The binder covered a surface of the archaeal sulfurtransferase complex subunit TusC made up of its C-terminal strand, the helix preceding that strand, and neighbouring strand and loop residues. All structures and effects described here were computed, and none rests on a binding measurement.

Target sequence: MMDFTERKVLILVSNKPFGKITAAEGWRAAVGMFGMDHESQLLFIGDGVYGLMKDQDIVPIRMFKSTFESFDGIISASKKSLEERNIDASEIFEEVQILEEAEVAKTLIENEVIISF

Starting minibinder, 83 residues: GPKPEPIIIPKVEGEGEEAMRERKRVVKLILEPLLRLLKKSDDKEPREIIIHGVRAIIHQHGKDNPEMLDFILKTIKDILDSN

Backbone model:
């Protein structure tokens, strides 16, 4: 079934990044949604939050992250997931909105499509 | 309440135990914040919206998949009973 309707798409990143290709998959998908005239946002949850660390090899994700931000794409992370992993807000990209549990739940409900990585 | 479109969990490539494990992991990660908010909310309208989302997950991932249905129902029970 072909769907030409603009959709609100949530890219849910829940897996720890393994290597250059895996690290970039969510970012590339999020950018791709804008290219397909969908609205997308990124939510990093669980082990996925490791993908937001400043201390990483940025090269695999740099172009996709920059492009996503140029579309004013929303980048969010679960506060609970960060706390469970002892990750401080200063250790992740400044552009990231850190969401309380209730805000995570609302994000999950508000989007029409969830694509997980 | 409103008629939201169903939540679509993206396919996990492959079939078998690894794909099932990944599907369970993702579904649980989605259910947990919804059910925790449900436990804290006394307002009827927010509760109805969350319940609709949970029912959509059960239908989408549990219909015709007894193992996923059992997992989803156990996850719901565990979270709601954890007080």
């Amino acid at each position: 079934m072909m769907d030409f309707t603009e959709r609100k798409v949530l890219i849910l990143v829940s897996n720890k990044p393994f290597g250059k290709i895996t690290a970039a998959e969510g970012w590339r998908a999020a950018v791709g949604m804008f290219g397909m005239d969908h609205e997308s946002q990124l939510l990093f949850i669980g082990d996925g939050v490791y993908g937001l660390m400043k201390d990483q090899d940025i090269v695999p994700i740099r172009m996709f992250k920059s492009t996503f931000e140029s579309f004013d794409g929303i980048i969010s992370a679960s506060k609970k997931s960060l706390e469970e992993r002892n990750i401080d807000a200063s250790e992740i990209f400044e552009e990231v909105q850190i969401l309380e549990e209730a805000e995570v739940a609302k994000t999950l409900i508000e989007n029409e499509v969830i694509i997980s990585f | 309440g409103p008629k939201p479109e169903p939540i679509i969990i993206p396919k996990v490539e492959g079939e078998g135990e690894e794909a099932m494990r990944e599907r369970k992991r993702v579904v649980k990660l989605i259910l947990e914040p919804l059910l925790r908010l449900l436990k804290k909310s006394d307002d009827k309208e927010p509760r109805e919206i969350i319940i609709h989302g949970v029912r959509a997950i059960i239908h989408q991932h549990g219909k015709d998949n007894p193992e996923m249905l059992d997992f989803i129902l156990k996850t719901i029970k565990d979270i709601l009973d954890s007080n």

Each mutant was built on the current lead, initially the starting design, and compared with it. All mutations refer to the binder.

G53L replaced a glycine in the binder's second helix that had no stable contact with the target. It was predicted to weaken binding greatly. The mutant could not be placed reliably on the target, perhaps because leucine lacked room among the surrounding side chains.

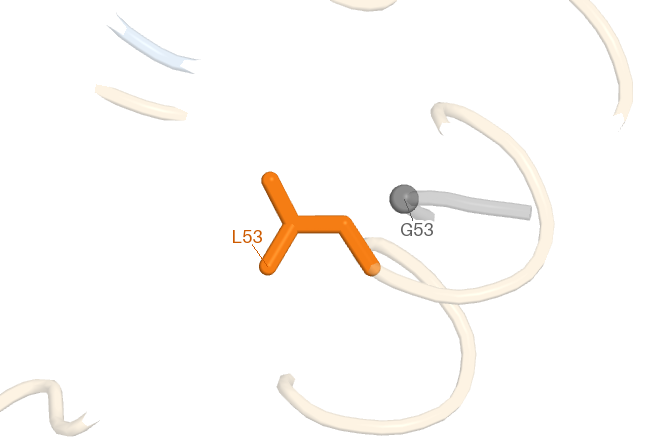
G53L, with no target residue near enough to draw; close-ups show old side chains in gray, new ones in orange and target residues in blue. The close-ups each come from a single predicted structure, whose polar contacts are dashed; the text goes by what most predictions agree on, which may be fewer bonds.

E5K reversed the charge of a loop residue that grazed target E112. Predicted binding was essentially unchanged, and glutamate stayed. Lysine also only brushed E112, probably too loosely for charge to matter.

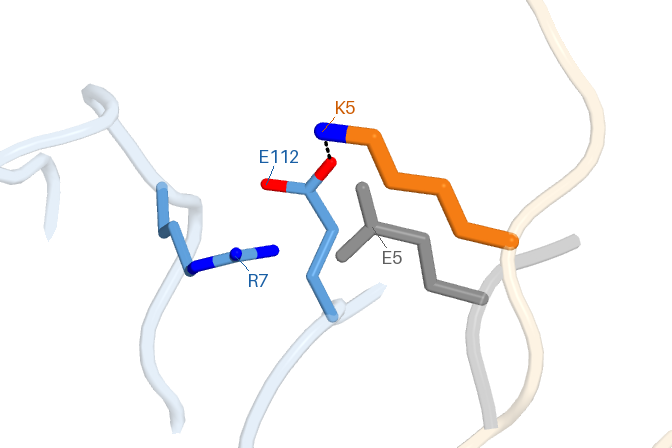
E5K with target R7 and E112.

In the binder's strand, I8S replaced an isoleucine in light contact with target I114. The mutation was expected to hurt badly, and no dependable binding mode emerged. Isoleucine is hydrophobic and favors strands, so the small, polar serine may have destabilized this segment.

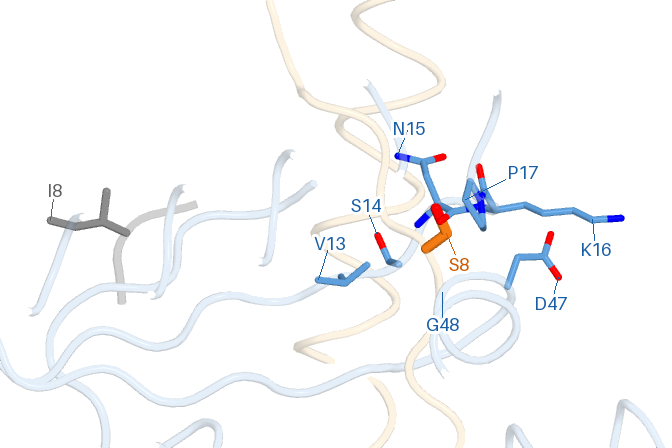
I8S overlaid on the current lead's pose, with target residues including V13, S14, N15 and D47.

L29K+L34I altered the first helix, where L29 skimmed target S14 and I45, and L34 rested against target A105 and I109. The pair was predicted to weaken binding sharply and gave no well-defined complex. Either the new charge or isoleucine's branching near the backbone could have disturbed packing.

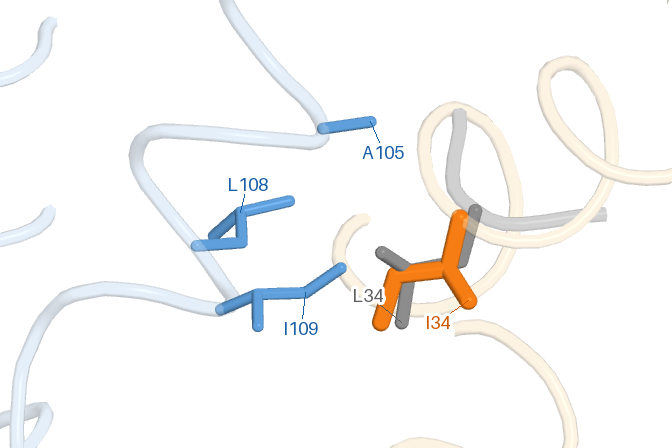
L34I overlaid on the current lead's pose, with target A105, L108 and I109.

I49G removed a second-helix side chain that lay against target I109. This was expected to help, and the mutant became the current lead. Glycine hardly reached I109, so the contacts did not explain the gain, although relief of crowding was one possibility.

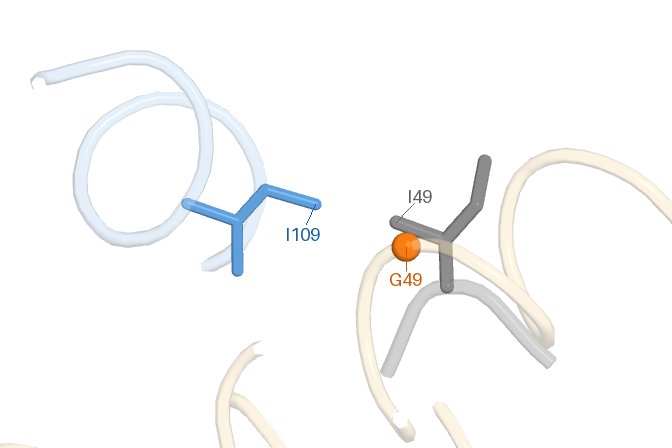
I49G beside target I109.

V26Q+R36Y changed two first-helix residues: V26 leaned on target S116, and R36 sat near the like charge of target K80. Much weaker binding was predicted. Q26 nevertheless hydrogen-bonded to S116, Y36 met target E101, and the bond from binder K11 to S116 became backbone-to-backbone. Partly burying a polar glutamine may have been costly, but neither mutation was tested alone.

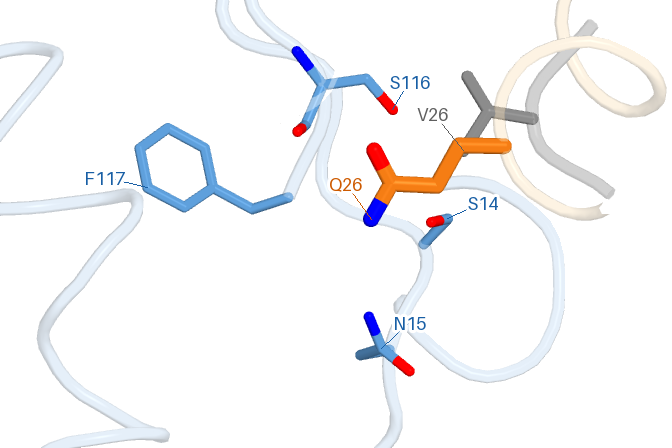
V26Q with target S14, N15, S116 and F117.

R25F+V26P replaced the same valine and the adjacent arginine, which hydrogen-bonded to target S14 and N15. The combination was expected to hurt severely, and its position on the target was uncertain. Phenylalanine cannot form those bonds, and proline may have distorted the helix.

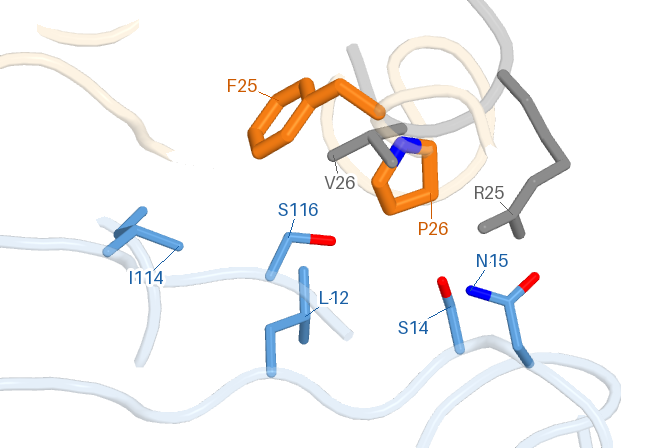
R25F+V26P with target L12, S14, N15, I114 and S116.

R25L changed only the arginine, whose bonds reached the backbone of target S14 as well as the S14 and N15 side chains. It was predicted to weaken binding greatly. Leucine found no lasting partner, although binder L29 settled against target I45 and G46. This polar patch apparently needed arginine's reach and hydrogen-bond donors.

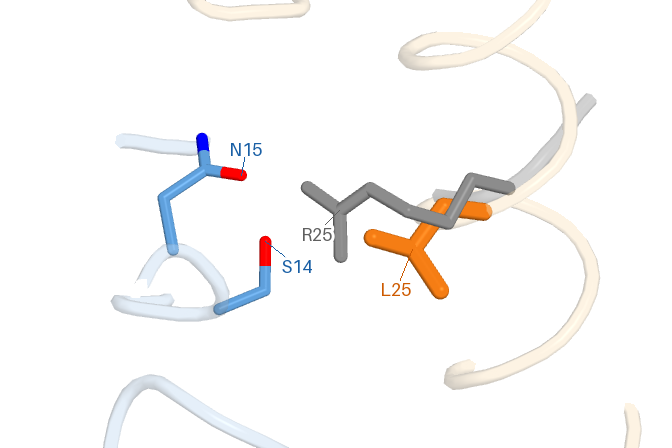
R25L with target S14 and N15.

R36V removed the binder's positive charge near target K80. It was expected neither to help nor to hurt, and arginine was retained. Valine made no persistent contact, suggesting that R36 was dispensable and that its loss alone did not explain the V26Q+R36Y result.

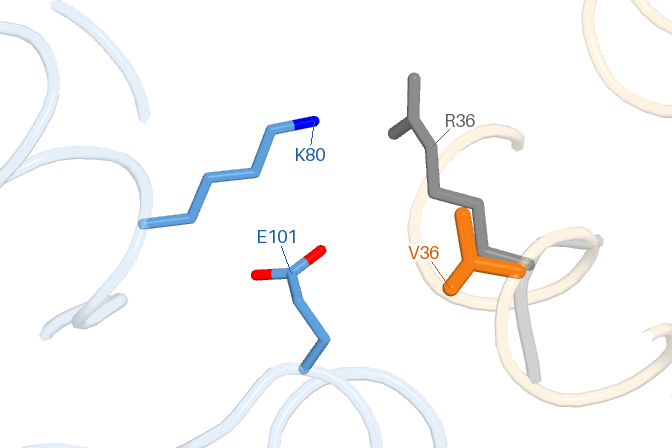
R36V with target K80 and E101.

K11V replaced a loop lysine that touched target F117 and formed a backbone hydrogen bond with target S116. The mutation was predicted to weaken binding. Valine kept that bond and contacted target I115, S116 and F117, while binder R36 gained contact with target K80 and a salt bridge to E101. Binder V26, however, lost its packing against S116, so a shift in fit may have outweighed these additions.

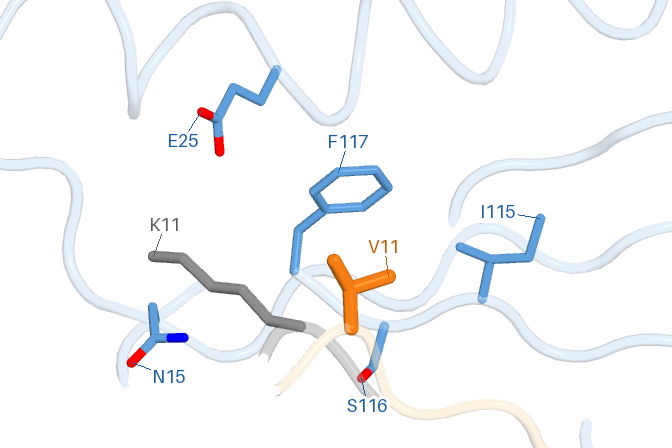
K11V with target N15, E25, I115, S116 and F117.

I7L+G53L changed a strand residue whose backbone paired with target E112 and I114, together with the second-helix glycine that lacked a stable partner. The pair was predicted to strengthen binding greatly and was carried forward. L7 kept the pairing and lay against target V113, while L53 nestled against target L108, I109 and I114; binder P33 lost contact with L108. Leucine suited this hydrophobic patch, and the earlier I49G mutation may have supplied room that was missing when G53L was first tried.

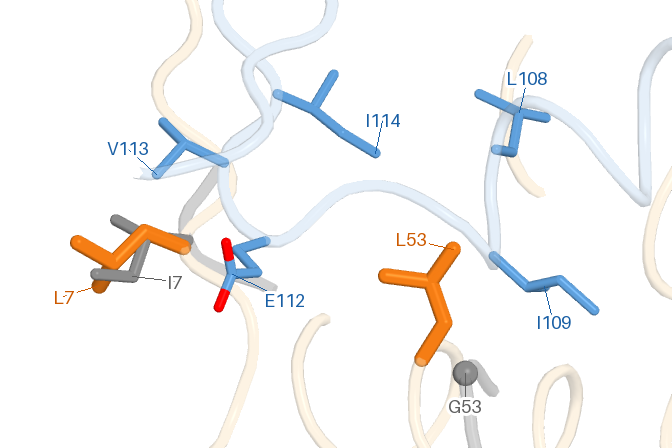
I7L+G53L with target L108, I109, E112, V113 and I114.

L7I reverted the strand residue lying along target E112, V113 and I114. No appreciable change in binding was predicted, and the current lead kept leucine. Isoleucine made the same contacts, which pointed to G53L as the source of the preceding gain.

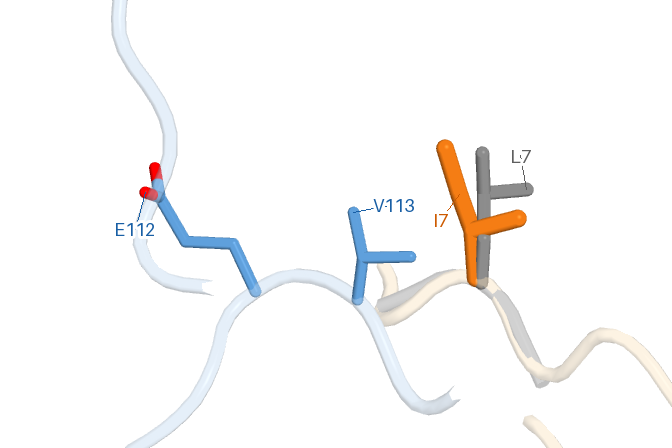
L7I with target E112 and V113.

L7Y+P33K altered that strand position again, along with a first-helix proline seated against target V104 and A105. These mutations were expected to hurt badly, and no reliable complex was obtained. Lysine may have brought charge onto a nonpolar surface, or tyrosine may have crowded the strand.

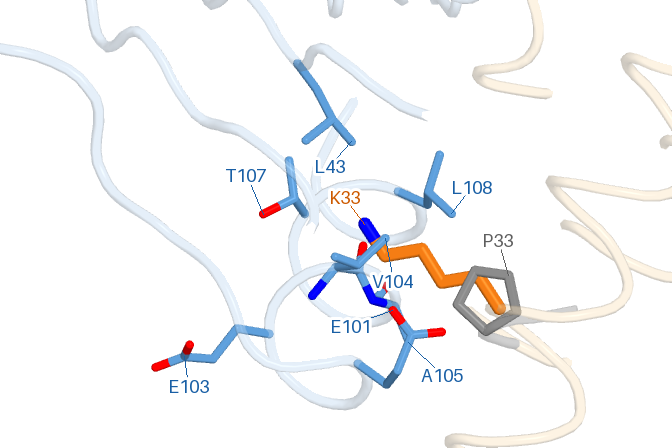
P33K overlaid on the current lead's pose, with target residues including V104, A105 and L108.

P33A changed only the proline facing target V104 and A105. A large loss of binding was predicted. Alanine merely grazed target I45, V104, A105 and L108, and binder I30 lost contact with L108. A new salt bridge from binder K40 to target E101 apparently could not replace the close fit of the proline ring.

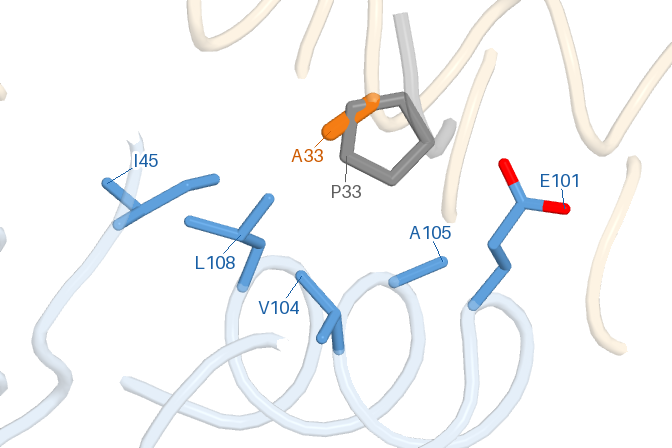
P33A with target I45, E101, V104, A105 and L108.

L7P+I30W replaced the leucine paired with target E112 and I114 and a first-helix isoleucine lodged against target L12 and L108. Together they were predicted to weaken binding severely, leaving no clear bound arrangement. Proline lacks the backbone NH used in strand pairing, and tryptophan may have been too bulky; either could have been responsible.

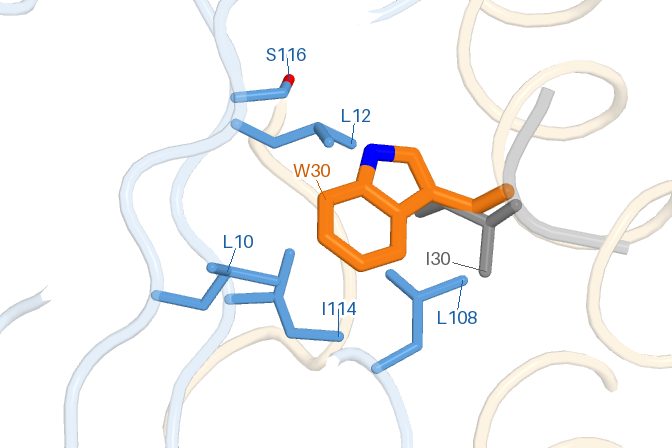
I30W overlaid on the current lead's pose, with target L10, L12, L108, I114 and S116.

P10I replaced a strand proline in marginal contact with target S116. It was expected to help, and the mutant became the current lead. Isoleucine touched S116 just as lightly, while binder R36 gained contact with target K80. The contacts offered no clear explanation, though isoleucine may have supported a more regular strand.

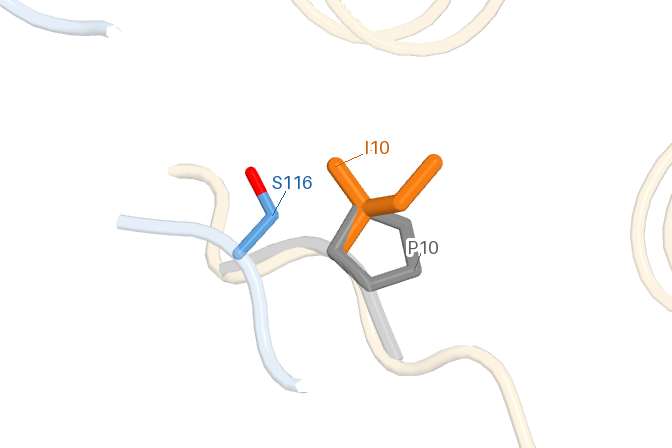
P10I beside target S116.

The best design overall carried I7L+P10I+I49G+G53L. Its interface was modelled with confidence, and it was predicted to bind far more strongly than the starting design.

Final sequence: GPKPEPLIIIKVEGEGEEAMRERKRVVKLILEPLLRLLKKSDDKEPREGIIHLVRAIIHQHGKDNPEMLDFILKTIKDILDSN

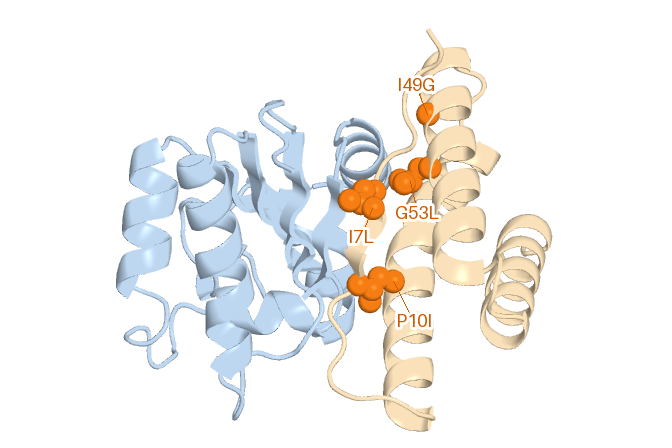
The final complex, with the target in pale blue, the binder in pale orange and side chains differing from the start as orange spheres.

The predictions favored a binder strand that paired with target E112, I114 and S116 through the backbone at positions 7, 9 and 11. Leucine and isoleucine served equally at 7, isoleucine was preferred at 8 and 10, and lysine fared better than valine at 11. In the first helix, they favored arginine at 25, which joined binder E22 in hydrogen bonding to the polar patch at target S14 and N15. The target's helix was best covered by nonpolar binder residues: I30, P33, L34, L37 and L53, the last expected to help only with glycine rather than isoleucine at 49. Charge at binder positions 5 and 36 mattered little. The predictions argued against serine at 8, a hydrophobic residue at 25 and alanine at 33. Less certainly, because these came only in paired mutations, they also disfavored proline at 7 or 26, glutamine at 26, lysine at 29 or 33, and large aromatic side chains at 7 or 30.